The target is a putative SPP1-family phage head-tail adaptor from Alphaproteobacteria.

Target sequence: MTAGKLDRRALFQSPVSGDDGYGNQVTGEWKDEFTRWAGALFLKGGEAVLASRLEGKQPVVVTVRADSDTARITPEWRCAIDGRNYNIREIPRRSDNRLYLEFLAESGVAI

Starting antibody Fv, with heavy (HC) and light (LC) chains each numbered sequentially: VH: QVQLVESGGGVVQPGRSLRLSCAASGFTVSEYAMHWVRQAPGKGLEWVAVIFRYGNTTYSVDSVKGRFTISRDNSKNTLFLQMNSLRAEDTAVYYCAKDNEESSPPGAMDVWGQGTTVTVSS VL: QSVLTQPPSVSAAPGQKVTISCSGSSSNIGTYLVSWYQQLPGTAPKLLIYDDIKRPSGIPDRFSGSKSGTSTTLGITGLQTGDEADYYCGTWDNRIDELVFGGGTKLTVL

Structure prediction before any mutation:
């Protein structure tokens, strides 16, 4: 399967932004924002040269439909796909036809 | 030939349980999202549940959450629907269906079984 | 009441054309691709259209789909008596996180 085919469910989570009165994030807790259909392209092979600098991580290109909820995704967020968490590494880019958002994400554990 | 055959329907009292089976042939059930869809007598189609090919993640219609569980046994190439705490409104023909995995997102069911009838009455 | 709204019935003569509408919202048809199903009397549903406009192998091109905004339409030309059936639209709804079907449309060929 390739990125762009929406054949997975992704749970999007934002970091808890509660603070101590000084703007500090209180903990590593996550808020569930929404779940969407997502495409996932798990990067391997020829793209592994860039990923070798990130050894121990699984980079993935994620695709979702553009909507008012997915427009709120930021690089501070993460998503869970197939029971694994992926940290979002860029501001999602709108596709040429403006129907989709695409972004790079990475897990903390490579397989 | 791709085929789905449901079984396990019957007449049961409210509050009881029933397990539906869907035997697949001509394809590997774990490679596709699989669905249950029901149809009450004289009514339209109602989607019940899906199990995704990746990660065995499941979703179900709100009216059956906590009562119905979709699952599969890959060694038997079989999909199941465990139905607990049955209610009169669960009375329907239950179809299993194979997702075509060409649609994006999943939801295009290209192969259906013949259906098995569940009647919940006192 | 169905999340997706279809007319309860439509009719036309053999050889003619008919359209069946399916109306939804931005949380379903406006966001996700639509499938159409035919259910002949006493049988399981059969996929006619997926991804708004695509036909599975074996479905003749007299069946077509189209979409505008939050509405989708199944078109059937060259009507035959064997087309008498119930027709359902279906898609995902991201507000309730469910697959949803329309209420169905009974086609009568007179």
């Amino acid at each position: 399967m390739t990125a762009g085919k929406l054949d997975r469910r992704a749970l999007f989570q934002s970091p808890v932004s509660g603070d101590d009165g000084y703007g500090n994030q209180v903990t590593g807790e996550w808020k569930d924002e929404f779940t969407r259909w997502a495409g996932a392209l798990f990067l391997k092979g020829g793209e592994a040269v860039l990923a070798s600098r990130l050894e121990g991580k699984q980079p993935v290109v994620v695709t979702v439909r553009a909507d008012s909820d997915t427009a709120r995704i930021t690089p501070e967020w993460r998503c869970a796909i197939d029971g694994r968490n992926y940290n979002i590494r860029e501001i999602p880019r709108r596709s040429d036809n403006r129907l989709y958002l695409e972004f790079l994400a990475e897990s903390g554990v490579a397989i | 030939q791709v085929q789905l055959v449901e079984s396990g329907g019957g007449v049961v009292q409210p509050g009881r349980s029933l397990r539906l089976s869907c035997a697949a042939s001509g394809f590997t059930v774990s490679e596709y999202a699989m669905h249950w869809v029901r149809q009450a007598p004289g009514k339209g189609l109602e989607w019940v549940a899906v199990i995704f090919r990746y990660g065995n993640t499941t979703y179900s219609v709100d009216s059956v959450k906590g009562r119905f569980t979709i699952s599969r046994d890959n060694s038997k190439n079989t999909l199941f629907l465990q139905m607990n705490s049955l209610r009169a409104e669960d009375t329907a023909v239950y179809y299993c269906a194979k997702d075509n995995e060409e649609s994006s997102p999943p939801g295009a069911m290209d192969v259906w079984g013949q259906g098995t009838t569940v009647t919940v009455s006192s | 009441q169905s999340v997706l709204t279809q007319p309860p019935s439509v009719s036309a003569a053999p050889g003619q054309k008919v359209t069946i509408s399916c109306s939804g919202s931005s949380s379903n048809i406006g966001t996700y691709l639509v499938s159409w199903y035919q259910q002949l009397p006493g049988t399981a549903p059969k996929l006619l259209i997926y991804d708004d406009i695509k036909r599975p192998s074996g479905i003749p091109d007299r069946f077509s789909g189209s979409k505008s905004g939050t509405s989708t339409t199944l078109g059937i030309t060259g009507l035959q008596t064997g087309d008498e059936a119930d027709y359902y639209c279906g898609t995902w709804d991201n507000r309730i996180d469910e697959l949803v079907f329309g209420g169905g449309t009974k086609l009568t060929v007179l």

All structures and binding changes here are computed predictions, not laboratory measurements.

## Variant 1: HC position 104

Q: How does HC Ser104→Met, in CDR-H3, compare with the starting design, the first baseline?

A: It scores far below it. Serine rests against target Lys5 and hydrogen-bonds to the backbone of target Leu6. With methionine, the complex cannot be modelled reliably, so there are no new contacts to explain the drop. Serine stays.

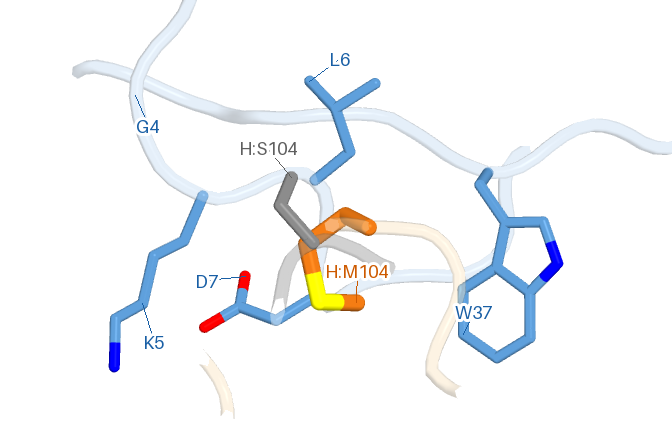
HC Ser104→Met near target Lys5, Leu6 and Asp7, with the old side chain gray, the new one orange and target residues blue. The close-ups each come from a single predicted structure, whose polar contacts are dashed; the discussion ignores those that don't recur across predictions.

## Variant 2: HC position 52

Q: What does HC Phe52→Met do in CDR-H2?

A: It is predicted to improve binding. Phenylalanine lies against target Arg9 and Trp37, whereas methionine touches only Trp37. A flexible, nonpolar chain may fit against the indole better than a rigid ring, though the contacts alone do not explain the gain. HC Met52 joins the baseline.

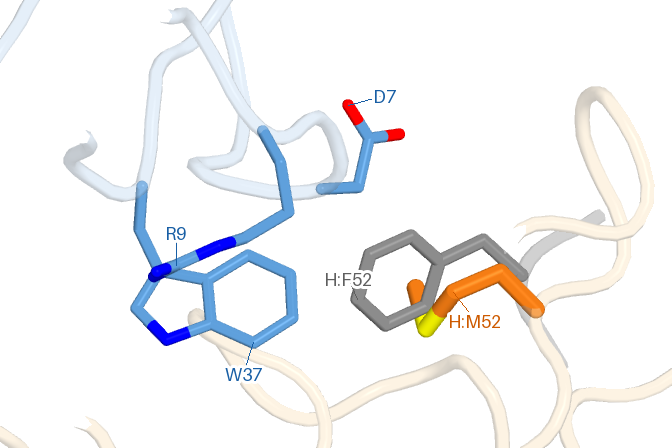
HC Phe52→Met beside target Asp7, Arg9 and Trp37.

## Variant 3: HC position 104

Q: With HC Met52 in place, how does HC Ser104→Met fare?

A: It scores about level with the baseline. Methionine lies along target Gly4, Lys5 and Leu6, and this packing may offset the loss of serine's hydrogen bond to the Leu6 backbone. The contrast with variant 1 suggests that a substitution's effect can depend on residues elsewhere in the binder. Serine is retained.

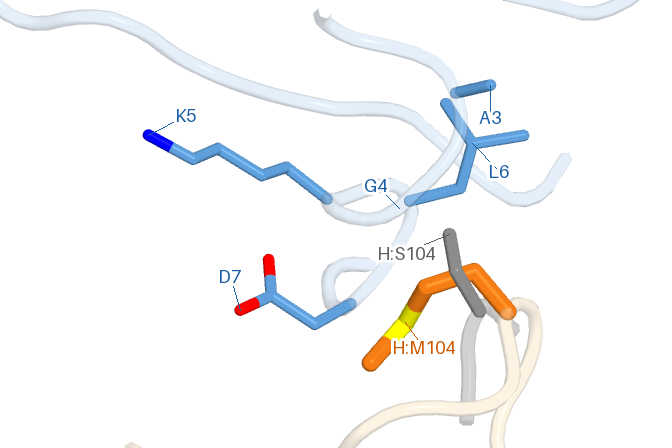
HC Ser104→Met alongside the target stretch from Ala3 to Asp7.

## Variant 4: HC position 56

Q: What follows from HC Asn56→Ser in CDR-H2?

A: Predicted binding is essentially unchanged. Neither residue makes a lasting contact with the target, which is probably why exchanging one small polar side chain for another matters little. The baseline keeps asparagine.

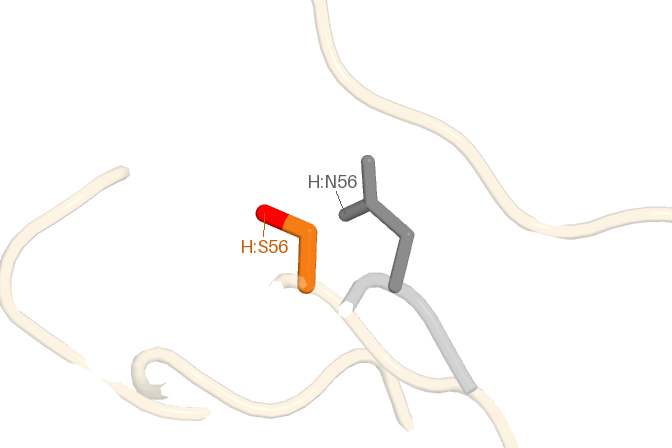
HC Asn56→Ser, with no target residue near enough to be drawn.

## Variant 5: LC position 97

Q: Where does LC Asp97→Gln, in CDR-L3, rank?

A: It scores below the baseline. Aspartate forms a salt bridge with target Arg9, a strand residue. Glutamine can hydrogen-bond but is neutral, so the missing charge is a plausible cause, although the variant's placement on the target is too uncertain to confirm this. Aspartate remains.

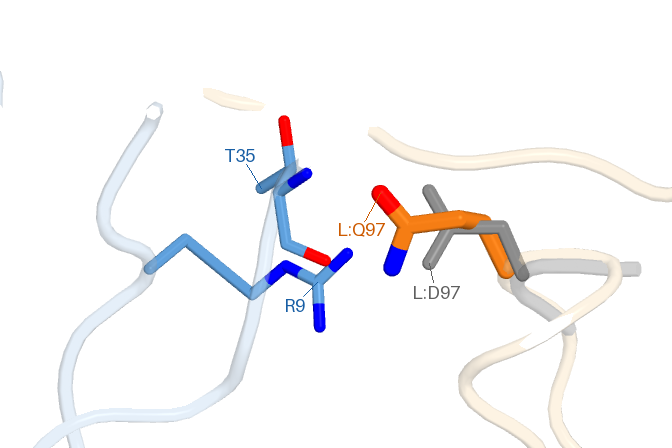
LC Asp97→Gln, overlaid on the baseline's pose, near target Arg9 and Thr35.

## Variant 6: LC position 97

Q: What is the effect of LC Asp97→His?

A: It is predicted to impair binding severely, and no dependable model of the complex emerges. Histidine is bulkier than aspartate and, like glutamine, offers target Arg9 no negative charge. Both replacements point to the salt bridge as important, and LC Asp97 is kept.

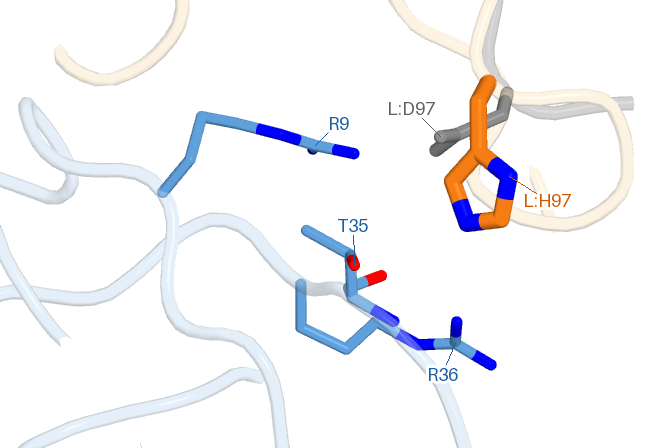
LC Asp97→His, overlaid on the baseline's pose, near target Arg9, Thr35 and Arg36.

## Variant 7: LC position 92

Q: How does the design respond to LC Trp92→Leu in CDR-L3?

A: The variant scores below the baseline. Tryptophan touches both target Arg9 and Trp37, while leucine reaches only Trp37. LC Tyr32 also loses its contact with target Trp37. Leucine is hydrophobic but seems too small to replace the broad indole surface, and it is not adopted.

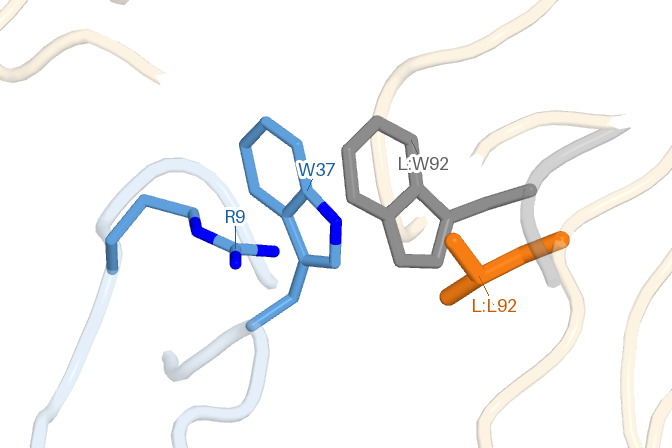
LC Trp92→Leu with target Arg9 and Trp37.

## Variant 8: LC position 94

Q: What happens with LC Asn94→Leu, in the same loop?

A: It scores on a par with the baseline. Here asparagine sits against target Arg36 and hydrogen-bonds to target Asp67. Leucine touches both, but its side chain cannot make that bond. Elsewhere, HC Thr57 gains a hydrogen bond to target Asp82, while LC Tyr32 parts from target Trp37 and Arg65. These changes may roughly cancel, and asparagine stays.

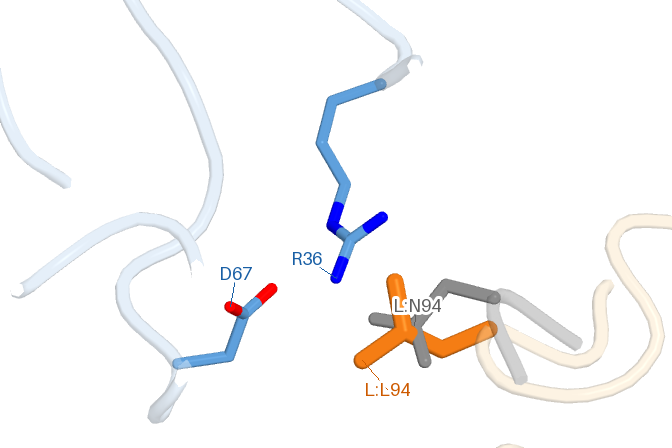
LC Asn94→Leu next to target Arg36 and Asp67.

## Variant 9: LC position 92

Q: How does LC Trp92→Phe compare with the baseline?

A: Phenylalanine is predicted to impair binding. It keeps tryptophan's contacts with target Arg9 and Trp37, yet LC Thr31 and Tyr32 no longer pack against target Arg65. Both smaller replacements at position 92 disturb CDR-L1 contacts, suggesting that the full indole helps seat that loop on the target. Tryptophan is retained.

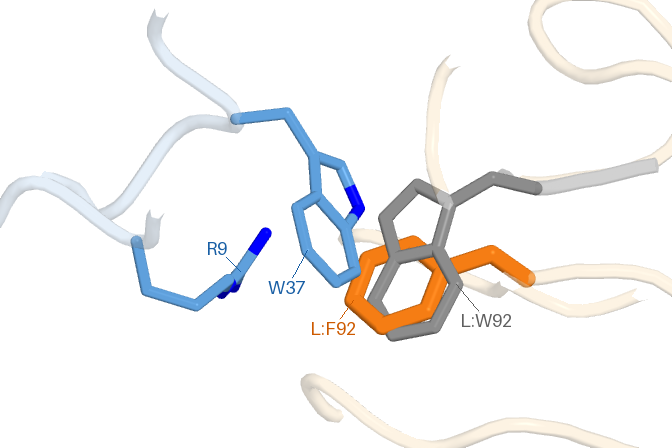
LC Trp92→Phe beside target Arg9 and Trp37.

## Variant 10: HC position 104

Q: What does HC Ser104→Ile do to predicted binding?

A: This variant scores below the baseline. Isoleucine touches target Leu6 but lacks serine's hydrogen bond to that backbone and its contact with target Lys5. LC Tyr32 also comes away from target Arg65. Since unbranched methionine is tolerated on this same baseline, branching close to the backbone may matter more than bulk. Serine remains.

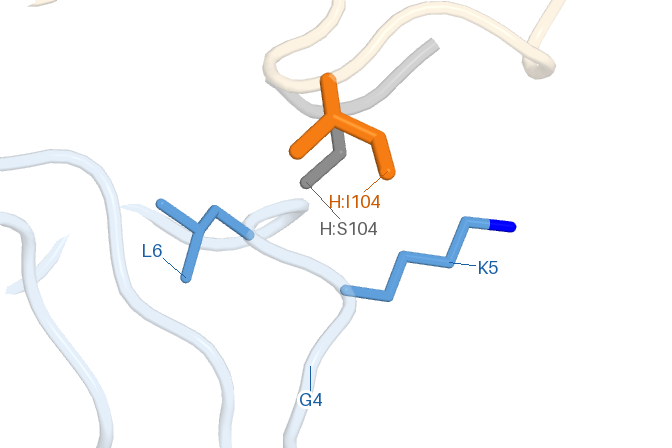
HC Ser104→Ile near target Gly4, Lys5 and Leu6.

## Variant 11: LC position 32

Q: How does LC Tyr32→Phe, in CDR-L1, fare?

A: It scores far below the baseline. Tyrosine lies against target Trp37 and Arg65, while the phenylalanine variant cannot be placed with confidence. Only a hydroxyl separates the two side chains, so a polar group may be important near the charged arginine. The substitution is not carried forward.

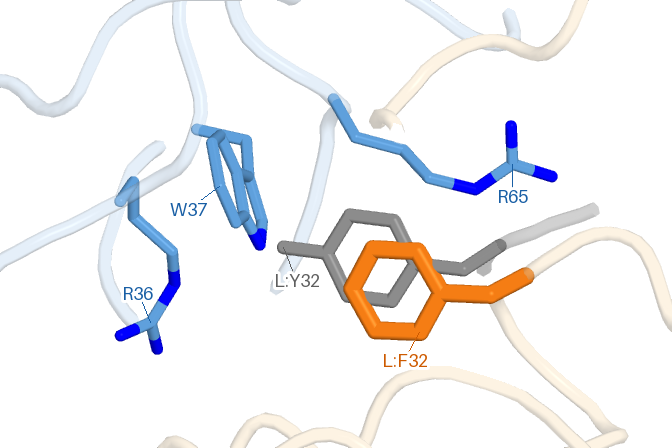
LC Tyr32→Phe with target Arg36, Trp37 and Arg65.

## Variant 12: LC position 32

Q: What is the effect of LC Tyr32→Asp?

A: Aspartate is predicted to improve binding. It only grazes target Trp37 and Arg65, where tyrosine packs, but the surrounding contacts rearrange. LC Thr31 shifts its packing from target Arg65 to Arg36, and LC Leu33 settles against target Arg65. LC Asn94 leaves target Arg36 and hydrogen-bonds to target Arg9.

A small acidic residue may suit this arginine-rich surface, in line with the preference for polarity that phenylalanine suggests. LC Asp32 enters the baseline.

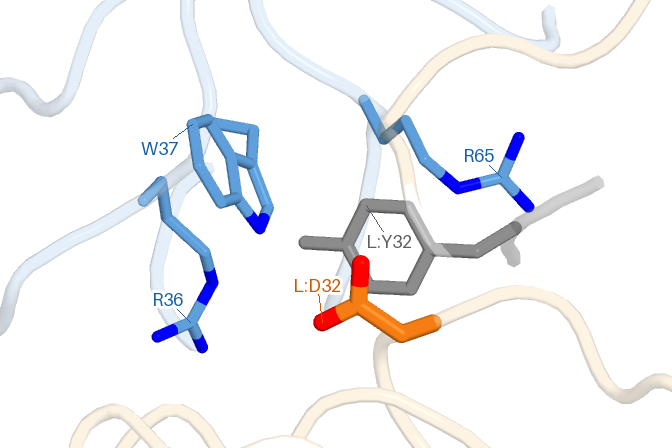
LC Tyr32→Asp near target Arg36, Trp37 and Arg65.

## Variant 13: HC position 102

Q: Where does HC Glu102→Asp, in CDR-H3, rank?

A: It scores much the same as the baseline. The substitution shortens the side chain while preserving its charge, and neither version engages the target consistently, so there is probably little to gain or lose. Glutamate is kept.

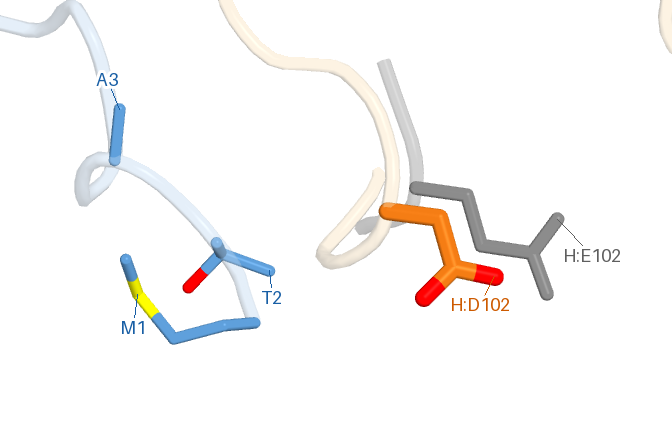
HC Glu102→Asp with target Met1, Thr2 and Ala3.

## Variant 14: HC position 105

Q: What follows from HC Pro105→Gln, also in CDR-H3?

A: The variant scores above the baseline. Glutamine preserves proline's packing against target Trp37 and adds a hydrogen bond to target Arg65. Target Lys5 also gains a salt bridge with HC Asp99, a hydrogen bond with the HC Asn100 backbone and another with HC Ser103, although HC Tyr59 loses contact with target Trp37.

Besides supplying a polar amide, replacing proline may free the loop's backbone to close around the lysine. HC Gln105 is carried forward.

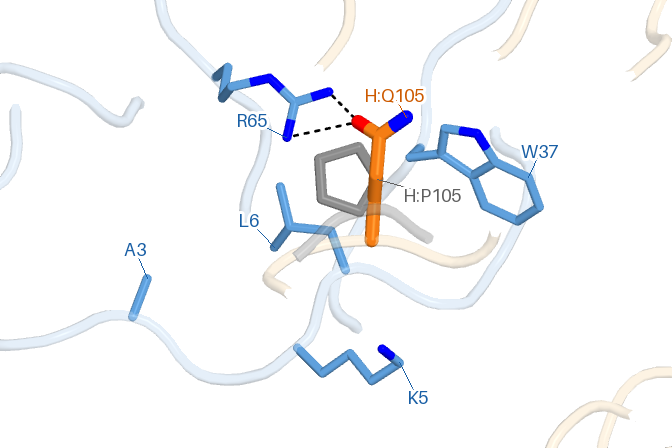
HC Pro105→Gln among target Lys5, Leu6, Trp37 and Arg65.

## Variant 15: LC position 32

Q: How does the design respond to LC Asp32→Met?

A: Methionine is predicted to impair binding. In the current baseline, aspartate forms a salt bridge with target Arg65. Methionine gives this up and merely brushes target Trp37, and a new hydrogen bond between the HC Gln105 backbone and target Lys5 apparently does not compensate. As with phenylalanine, a nonpolar side chain seems poorly suited here. Aspartate stays.

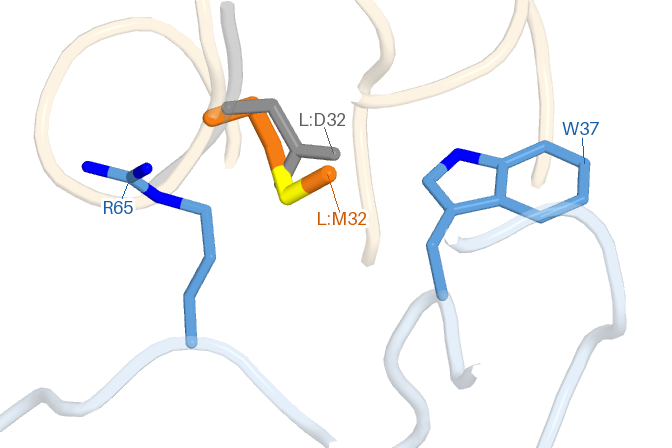
LC Asp32→Met beside target Trp37 and Arg65.

## The resulting design

The best design overall carries HC Phe52→Met / HC Pro105→Gln / LC Tyr32→Asp. It scores far above the start, and its interface is predicted with confidence.

Final sequence: VH: QVQLVESGGGVVQPGRSLRLSCAASGFTVSEYAMHWVRQAPGKGLEWVAVIMRYGNTTYSVDSVKGRFTISRDNSKNTLFLQMNSLRAEDTAVYYCAKDNEESSQPGAMDVWGQGTTVTVSS VL: QSVLTQPPSVSAAPGQKVTISCSGSSSNIGTDLVSWYQQLPGTAPKLLIYDDIKRPSGIPDRFSGSKSGTSTTLGITGLQTGDEADYYCGTWDNRIDELVFGGGTKLTVL

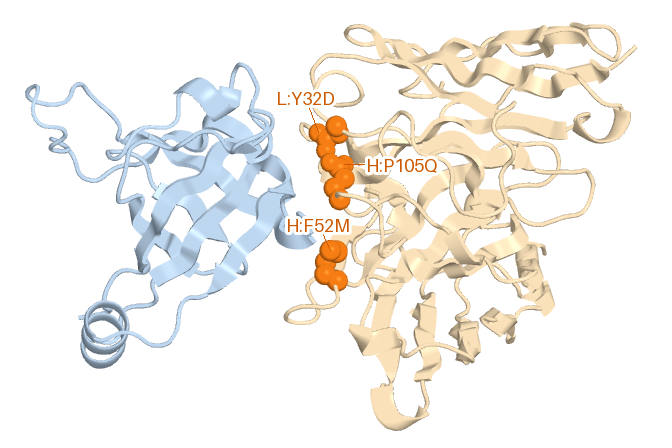
The whole final complex, with the target pale blue, the binder pale orange and side chains that differ from the start as orange spheres.

## What this target wants

The predictions favor a binder that packs around target Trp37 and meets the nearby basic residues with acidic or polar groups. HC Met52, Gln105 and Pro106, together with LC Trp92, surround that tryptophan. Flexible methionine is preferred over phenylalanine at HC 52, hydrogen-bonding glutamine over proline at HC 105, and a large indole over smaller hydrophobic groups at LC 92.

Aspartate is favored at LC 97, facing target Arg9, and at LC 32, facing target Arg65. In CDR-H3, HC Asp99, Asn100 and Ser103 hold target Lys5, while a small serine at HC 104 suits the backbone of target Leu6. HC Tyr54 and Tyr59 cover the target strand from Asp7 to Arg9, though no variant tests those tyrosines.

The predictions argue against removing the charge at LC 97, shrinking LC 92, or placing nonpolar phenylalanine or methionine at LC 32. At HC 104, isoleucine is disfavored and methionine is at best neutral. Conservative substitutions at HC 56 and HC 102, which lack stable target contacts, leave predicted binding about where it is.